Target, the valyl-tRNA synthetase modifier from Muldoonvirus (possibly one domain of it): MVKIVLGTILGLSLAMPATAKIYDPVMEENLKIARMFCVENSDCVNLLALELDDAYRKGKRLQGSDRPWNLNVNRQTKELTTLCDTAPNKQVCNVYRMKLLERFIEGLDGL

Starting binder, a 121-residue nanobody: EVQLVESGGGTVQPGGSLRLSCEVSGTIFRRNPLGWDRQAPGKQRELVATISRGGNTYYADSVKGRFAISRDKDKNTVYLEMNNLKPEDTAVYYCDVKWPDLGTGYVSSSWGQGTQVTVSS

The two are predicted to dock like this:
């Protein structure tokens, strides 16, 4: 079942059909980040948003754990160290790697 | 060093089913998004399906509802279940690593020969 969570949109005419969709603010933020990285390409946006979602959720699951914050970040950094070893464009891949790490940290911090 | 080995193709009649398999080197399997592309003769290579590191799936519109991507971490294997096959699904299918590409799309890196799927009417 798809739920619509109507966000606050000032001044919008609301003659829209009553189709339920699930609003996910974490996924909406993933999509915003992805659109800044993937200019006008829906496959790029969707693929990156999925990887960002995984990174955020991984960090979120570690929120409030007994493990120190810096240890969590260091372990995630080590896990991502070889991500780009086989990438066709290592410079672009390194930007992607940093976005994944940033999103993990946002999840870890509860943002 | 990197190995992605496709298998499971064959010839089927329209409406038939196939399961493709891709054995993946252990380091790639655990750290990268994986997927399937296909290429028919004289056509551009196109995305079919992707599975993220976290298990989320993404499909091309042309295969949604008919194909299912999955993986088995114990076997380092990615699968593509193909159901209700149509003649337009005829192509070489490639297992690959997916990368978002800045400004233009995604990039797929494949190292195998692919596996032929033929749907003959």
């Amino acid at each position: 079942m798809v739920k619509i969570v109507l966000g606050t949109i000032l001044g919008l005419s609301l003659a829209m059909p009553a189709t339920a969709k699930i609003y996910d603010p974490v996924m909406e933020e993933n999509l915003k980040i992805a659109r800044m990285f993937c200019v006008e390409n829906s496959d790029c946006v969707n693929l990156l948003a999925l990887e960002l979602d995984d990174a955020y959720r991984k960090g979120k699951r570690l929120q409030g754990s007994d493990r120190p914050w810096n240890l969590n970040v260091n372990r995630q950094t080590k896990e991502l160290t070889t991500l780009c070893d086989t990438a066709p464009n290592k410079q672009v891949c390194n930007v992607y790697r940093m976005k994944l790490l940033e999103r993990f940290i946002e999840g870890l911090d509860g943002l | 060093e990197v190995q992605l080995v496709e298998s499971g193709g064959g010839t089927v009649q329209p409406g038939g089913s196939l399961r493709l398999s891709c054995e993946v080197s252990g380091t790639i399997f655990r750290r990268n998004p994986l997927g399937w592309d296909r290429q028919a003769p004289g056509k551009q290579r196109e995305l079919v399906a992707t599975i993220s590191r976290g298990g989320n799936t993404y499909y091309a519109d042309s295969v949604k509802g008919r194909f299912a991507i999955s993986r088995d971490k114990d076997k380092n294997t990615v699968y593509l279940e193909m159901n209700n096959l149509k003649p337009e699904d005829t192509a070489v299918y490639y297992c690959d690593v997916k990368w978002p590409d800045l400004g233009t799309g995604y990039v797929s890196s494949s190292w195998g020969q692919g596996t032929q799927v033929t749907v003959s009417s």

The site was largely helical. It combined a hydrophobic patch (F37, L47, L48, L83, V92, Y96), acidic residues (D43, E51, D53, D54) and a loop running through T86, A87 and P88. The starting binder reached it with all three CDRs, resting W99 and P100 of CDR3 on the hydrophobic patch. Numbering is sequential along each chain, rather than by an antibody scheme. All structures and changes in binding were computed, and none was checked by experiment.

The first variant, R53K, changed a CDR2 arginine whose backbone hydrogen-bonded to target E51. Predicted binding was reduced, and no reliable pose emerged. Lysine kept the charge, so the shape or hydrogen-bonding capacity of arginine may have mattered.

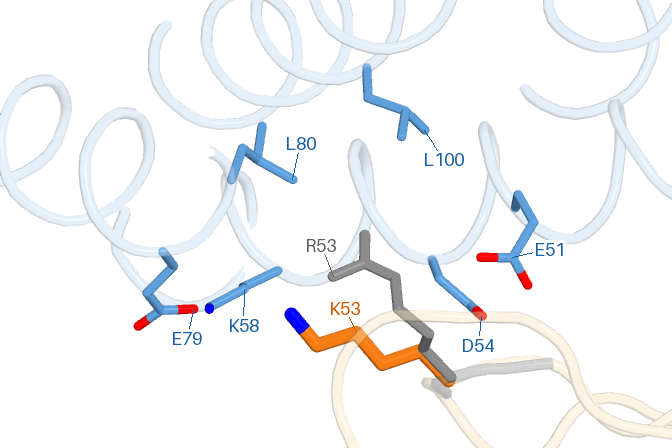
R53K near target E51, D54 and E79, with the old side chain in gray, the new one in orange and target residues in blue. In every panel, a dashed line is a polar contact in that particular model; the text counts only contacts that most of the models share.

L102I altered a CDR3 leucine lying against target F37 and V92. Predicted binding was essentially unchanged. Isoleucine kept only the V92 contact, suggesting that touching F37 from here was dispensable.

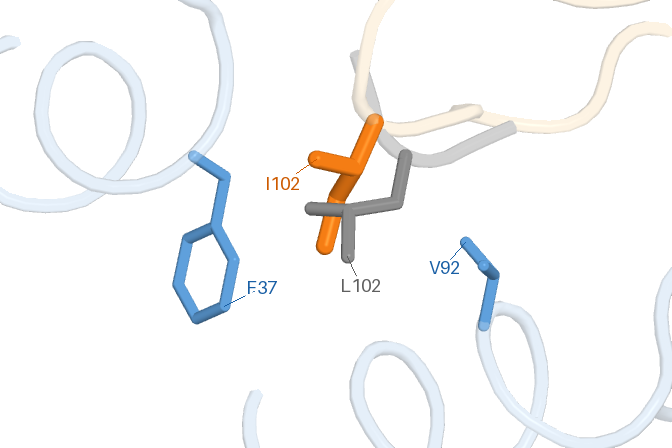
L102I beside target F37 and V92.

R53L returned to the arginine whose backbone bonded to target E51. The variant was inferior by the score and could not be placed with confidence. With neither lysine nor leucine standing in for it, arginine's guanidinium group seemed to suit this acidic surface.

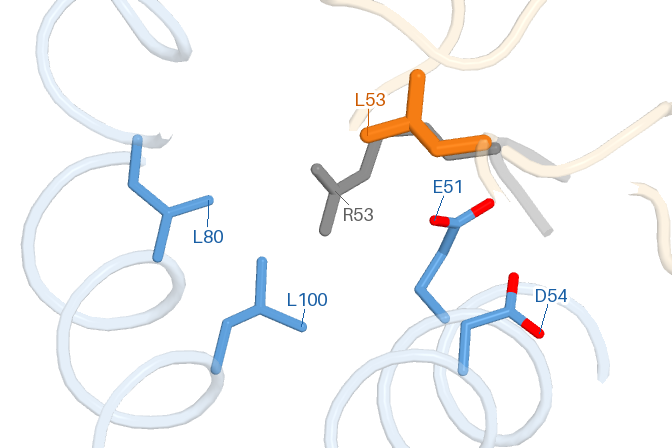
R53L near target E51, D54 and L80.

N56Y replaced a CDR2 asparagine that rested on target L50. It was expected to reduce affinity. The pose was too uncertain to read contacts from, though a rigid ring may have fitted poorly beside L50.

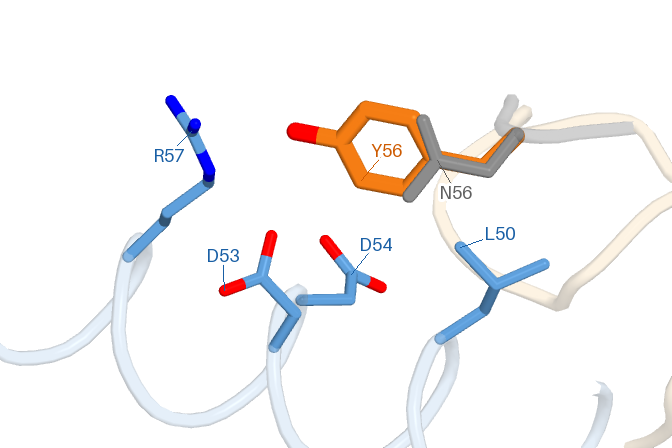
N56Y near target L50, D53 and D54.

In CDR3, D101S exchanged an aspartate that only grazed target F37 and V92. Predicted binding stayed about level. Serine brushed target C44 and V92, while binder Y106 gained hydrogen bonds to the backbone of target L47 and L48. Position 101 appeared peripheral, and the baseline remained the starting design.

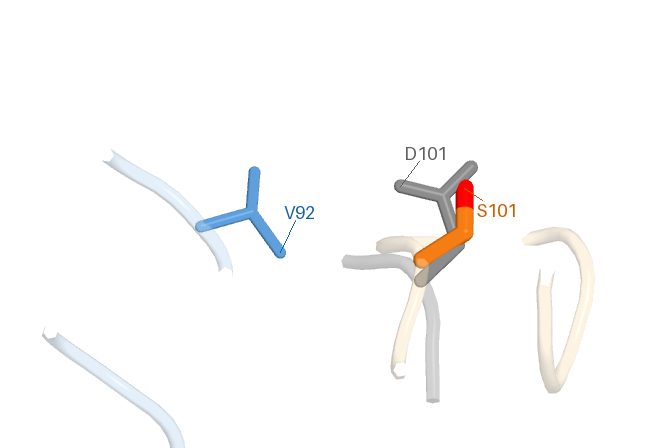
D101S beside target V92.

N56Q lengthened the asparagine on target L50 by one methylene. The variant was far superior by the score and became the baseline. Glutamine kept the L50 contact and hydrogen-bonded to target D53 and D54, while binder G103 gained a backbone-to-backbone bond with target F37. The extra length probably brought the amide within reach of both carboxylates.

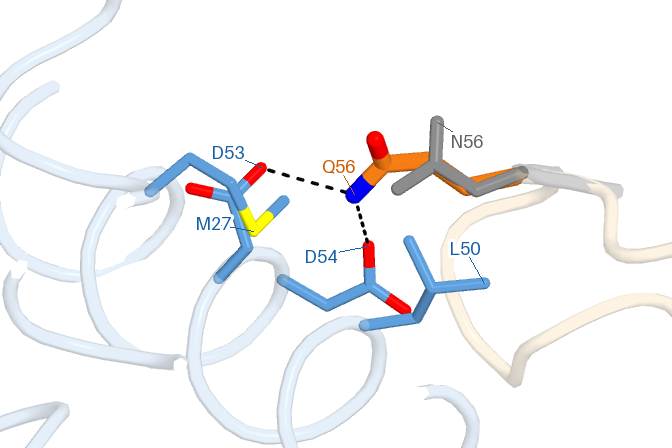
N56Q with target L50, D53 and D54.

On this baseline, Y106I replaced a CDR3 tyrosine that lay across target D43 and L47. Predicted binding fell sharply. No dependable pose was found, so contacts could not explain the loss.

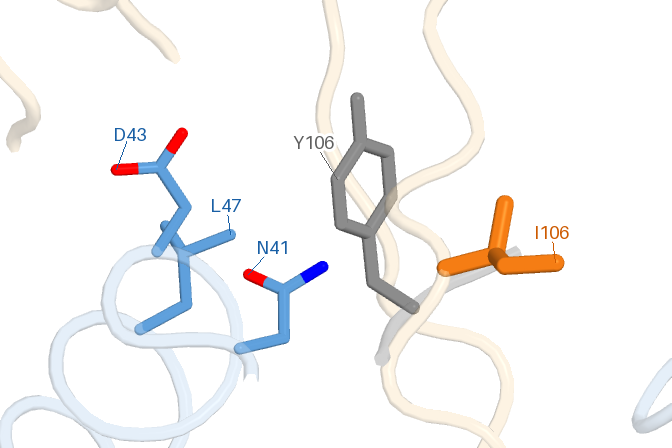
Y106I near target N41, D43 and L47.

G105F put a ring on a CDR3 glycine that skimmed target N41 and C44. It was expected to leave affinity much the same and was not kept. Phenylalanine packed against target C44, L47, L48 and Y96, and binder P100 reached target C93. However, binder N32 lost its bond to the target L83 backbone, and binder L102 and G103 lost their contacts with target F37. The gains and losses may have cancelled.

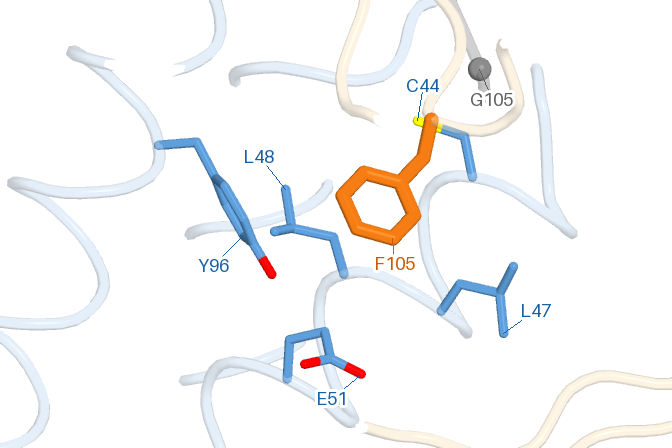
G105F with target C44, L47, L48 and Y96, the old binder laid onto the new pose.

S109K changed a CDR3 serine in faint contact with target P88. Predicted binding improved, making N56Q/S109K the baseline. Lysine hydrogen-bonded to the backbone of target T86. Binder W99 also gained a bond to the target L83 backbone, and binder P100 gained packing against target F37. The longer side chain plausibly secured this end of CDR3 to the target loop.

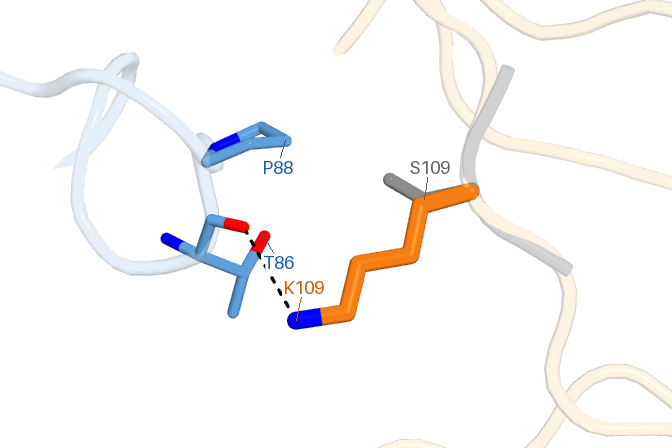
S109K with target T86 and P88.

Y106I was then made with K109 present, again replacing the tyrosine on target D43 and L47. This variant was superior by the score, and the baseline became N56Q/Y106I/S109K. Isoleucine kept both contacts and added target C44, apparently fitting closely against the helix. Only S109K separated this variant from the earlier Y106I, so the lysine may have steadied CDR3 enough for the smaller side chain to work.

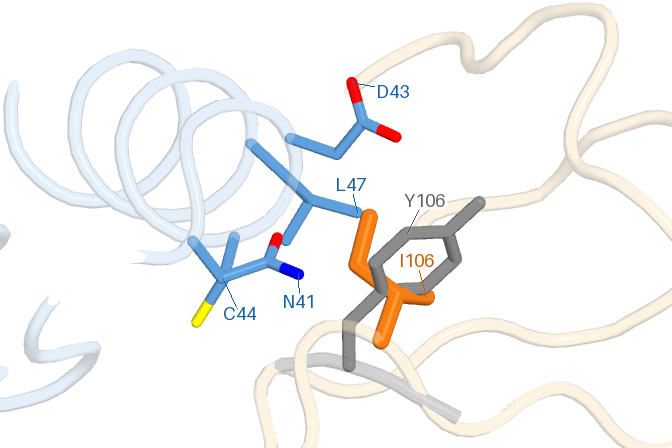
Y106I with target D43, C44 and L47.

L102I was revisited on the new baseline, where the leucine touched target F37 alone. There was no appreciable change in predicted binding, and leucine stayed. Isoleucine contacted both F37 and V92, again suggesting that the exact packing here mattered little.

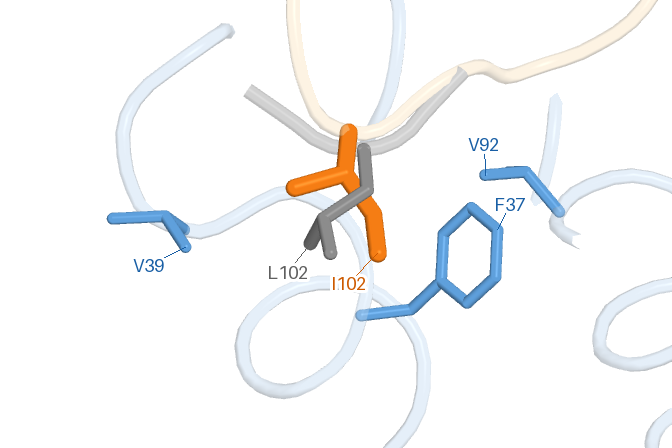
L102I with target F37, V39 and V92.

Q56S shortened the glutamine that packed against target L50 and bonded to D53 and D54. The substitution was expected to reduce affinity. Serine still touched L50 but made neither hydrogen bond, presumably for lack of reach. A new contact between binder P33 and target L47 did not make up the difference.

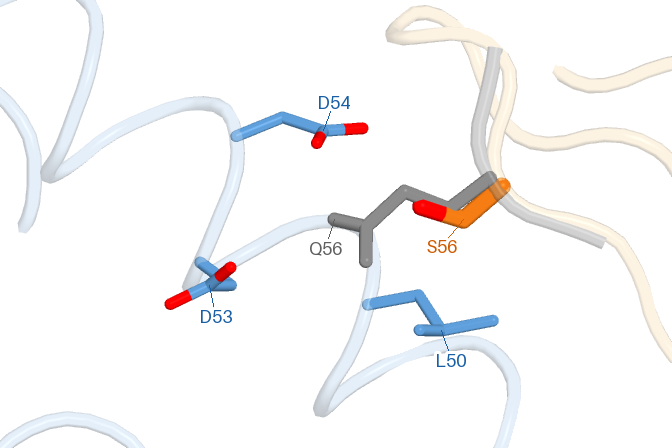
Q56S with target L50, D53 and D54.

G54E added a side chain to a CDR2 glycine whose backbone bonded to target D54. It proved far inferior by the score. Glutamate kept that bond and pressed against D54, likely bringing two negative charges together. Binder R31 gained a hydrogen bond to target T82, but binder K109 lost its bond to target T86.

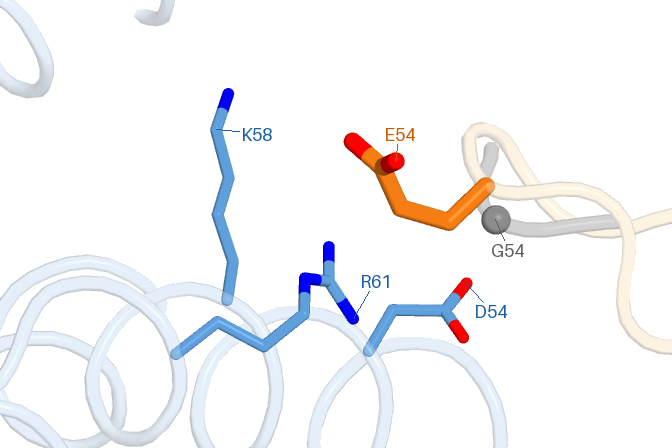
G54E near target D54, K58 and R61.

I106E introduced a charge where isoleucine packed against target D43, C44 and L47. Predicted binding was greatly reduced. The pose shifted, and glutamate traded that packing for a hydrogen bond to target N41. Binder Y58 left target D43 and bonded to N46, and binder N32 lost its bond to target L83. A carboxylate was probably ill suited to a partly hydrophobic spot beside an aspartate.

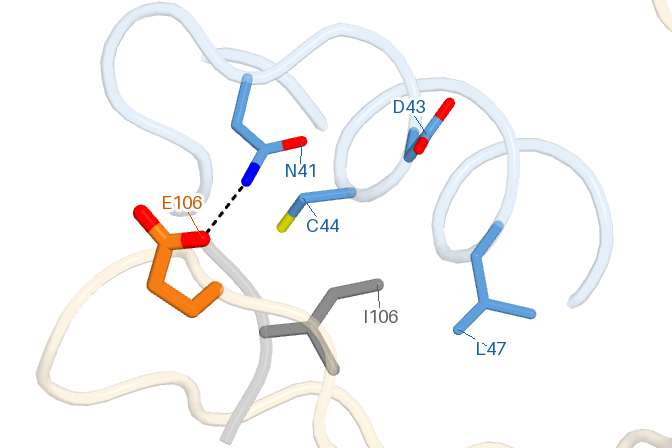
I106E with target N41, D43, C44 and L47.

G54N placed a neutral amide on the glycine that bonded to target D54 through its backbone. Predicted binding was reduced, though less than with glutamate. Asparagine also kept the bond and packed against D54, but packing was lost between binder R53 and target E51 and between binder P100 and target F37. Together, the two variants suggested that a side chain here crowded the site or strained the turn, with negative charge adding to the cost.

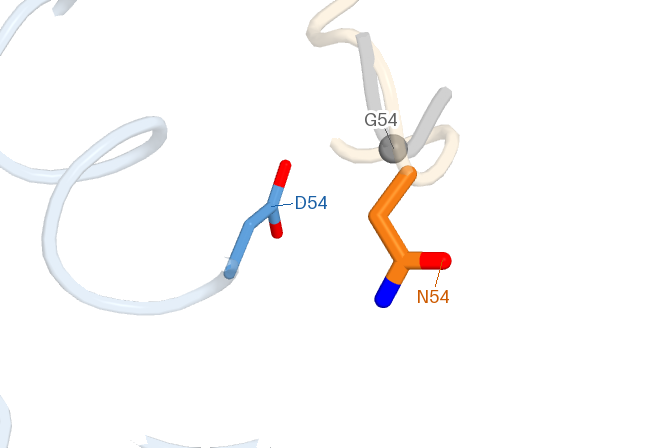
G54N beside target D54.

L102S swapped the leucine on target F37 for a small polar residue. The variant was comparable to the baseline by the score and was not adopted. Serine still touched F37, so hydrophobic bulk seemed unnecessary at this position.

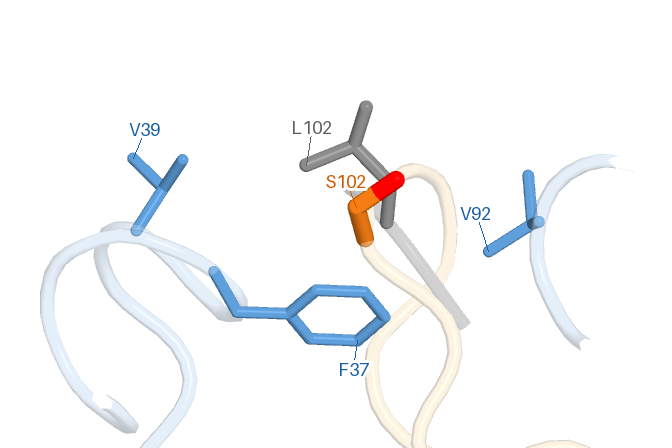
L102S with target F37, V39 and V92.

Q56N restored the original asparagine in place of the glutamine that met target L50, D53 and D54. The reversion was expected to reduce affinity. Asparagine kept only the L50 packing, and binder S52 and G54 also lost their hydrogen bonds to target D54. Glutamine thus appeared to support a wider CDR2 network around that aspartate.

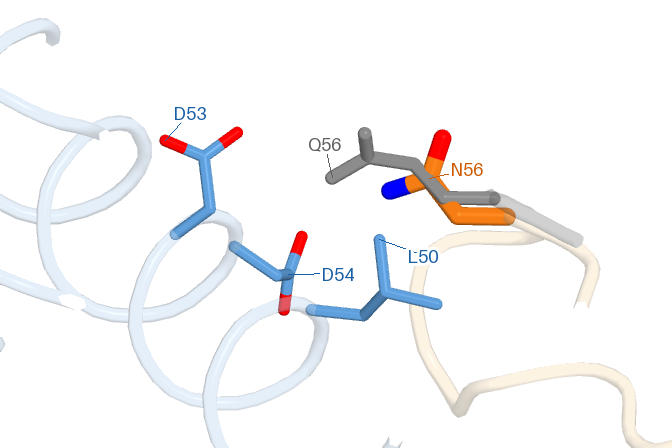
Q56N with target L50, D53 and D54.

G105I changed the glycine in light contact with target N41 and C44. Predicted binding dropped steeply. Isoleucine only grazed C44, while binder W99 lost its packing on target Y96 and binder P100 lost target F37 and L47. Like phenylalanine on an earlier baseline, it seemed to disturb neighbouring contacts, but it supplied little packing of its own in return.

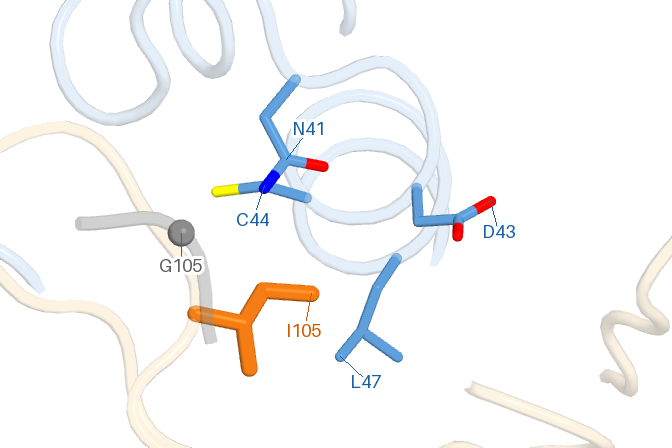
G105I near target N41, D43, C44 and L47.

N32F replaced a CDR1 asparagine that hydrogen-bonded to the backbone of target L83. The variant was far inferior by the score. Phenylalanine packed against L83 but could not make that bond, and binder K109 and W111 both lost contact with target T86. The ring probably pushed this edge of the interface apart.

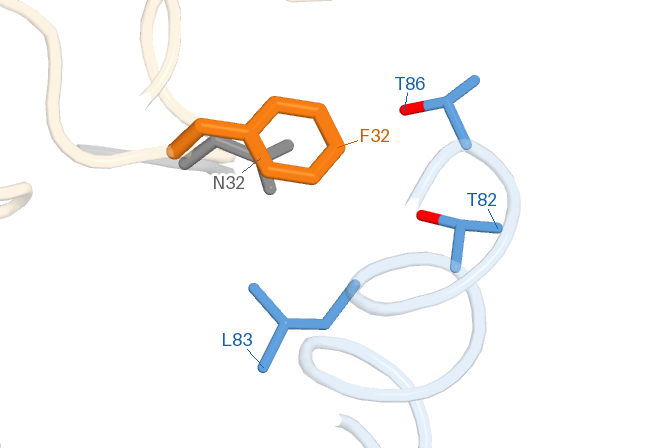
N32F with target T82, L83 and T86.

The best design overall was N56Q/Y106I/S109K, which was far superior to the start by the score and had a confidently predicted interface: EVQLVESGGGTVQPGGSLRLSCEVSGTIFRRNPLGWDRQAPGKQRELVATISRGGQTYYADSVKGRFAISRDKDKNTVYLEMNNLKPEDTAVYYCDVKWPDLGTGIVSKSWGQGTQVTVSS

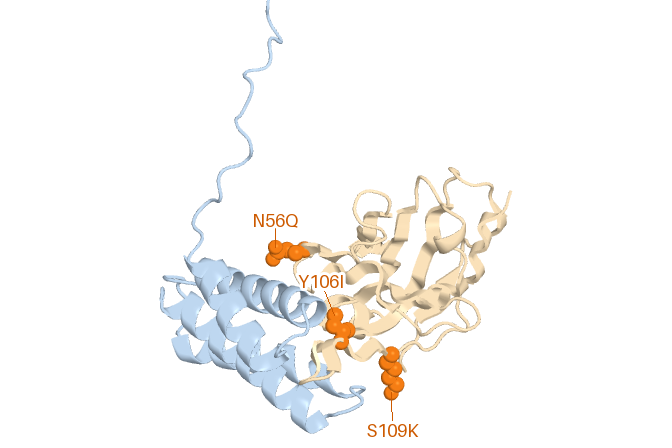
The whole final complex, with the target in pale blue, the binder in pale orange and the side chains that differ from the start as orange spheres.

Against the target's acidic helix face, the predictions favored a polar CDR2. Binder position 56 did best as glutamine, long enough to reach target D53 and D54, while binder S52 and the backbone of G54 also bonded to D54. Binder R53 formed a salt bridge with target E51 in the final model, and binder Y58 hydrogen-bonded to target D43.

On the hydrophobic patch, binder W99 and P100 made the broadest modelled contacts, although neither was varied. At the target's L83 and T86 backbone, the predictions favored hydrogen-bonding side chains, namely asparagine at binder position 32 and lysine at 109. Isoleucine at binder position 106 suited target D43, C44 and L47, but only with K109 present. Binder positions 101 and 102 tolerated the substitutions tried.

The predictions argued against replacing binder R53 or G54, shortening Q56 or putting a ring at 56 or 32, and especially against negative charge at 54 or 106, next to the target's aspartates. Added bulk at binder position 105 was at best neutral, and new contacts there came at the expense of existing ones.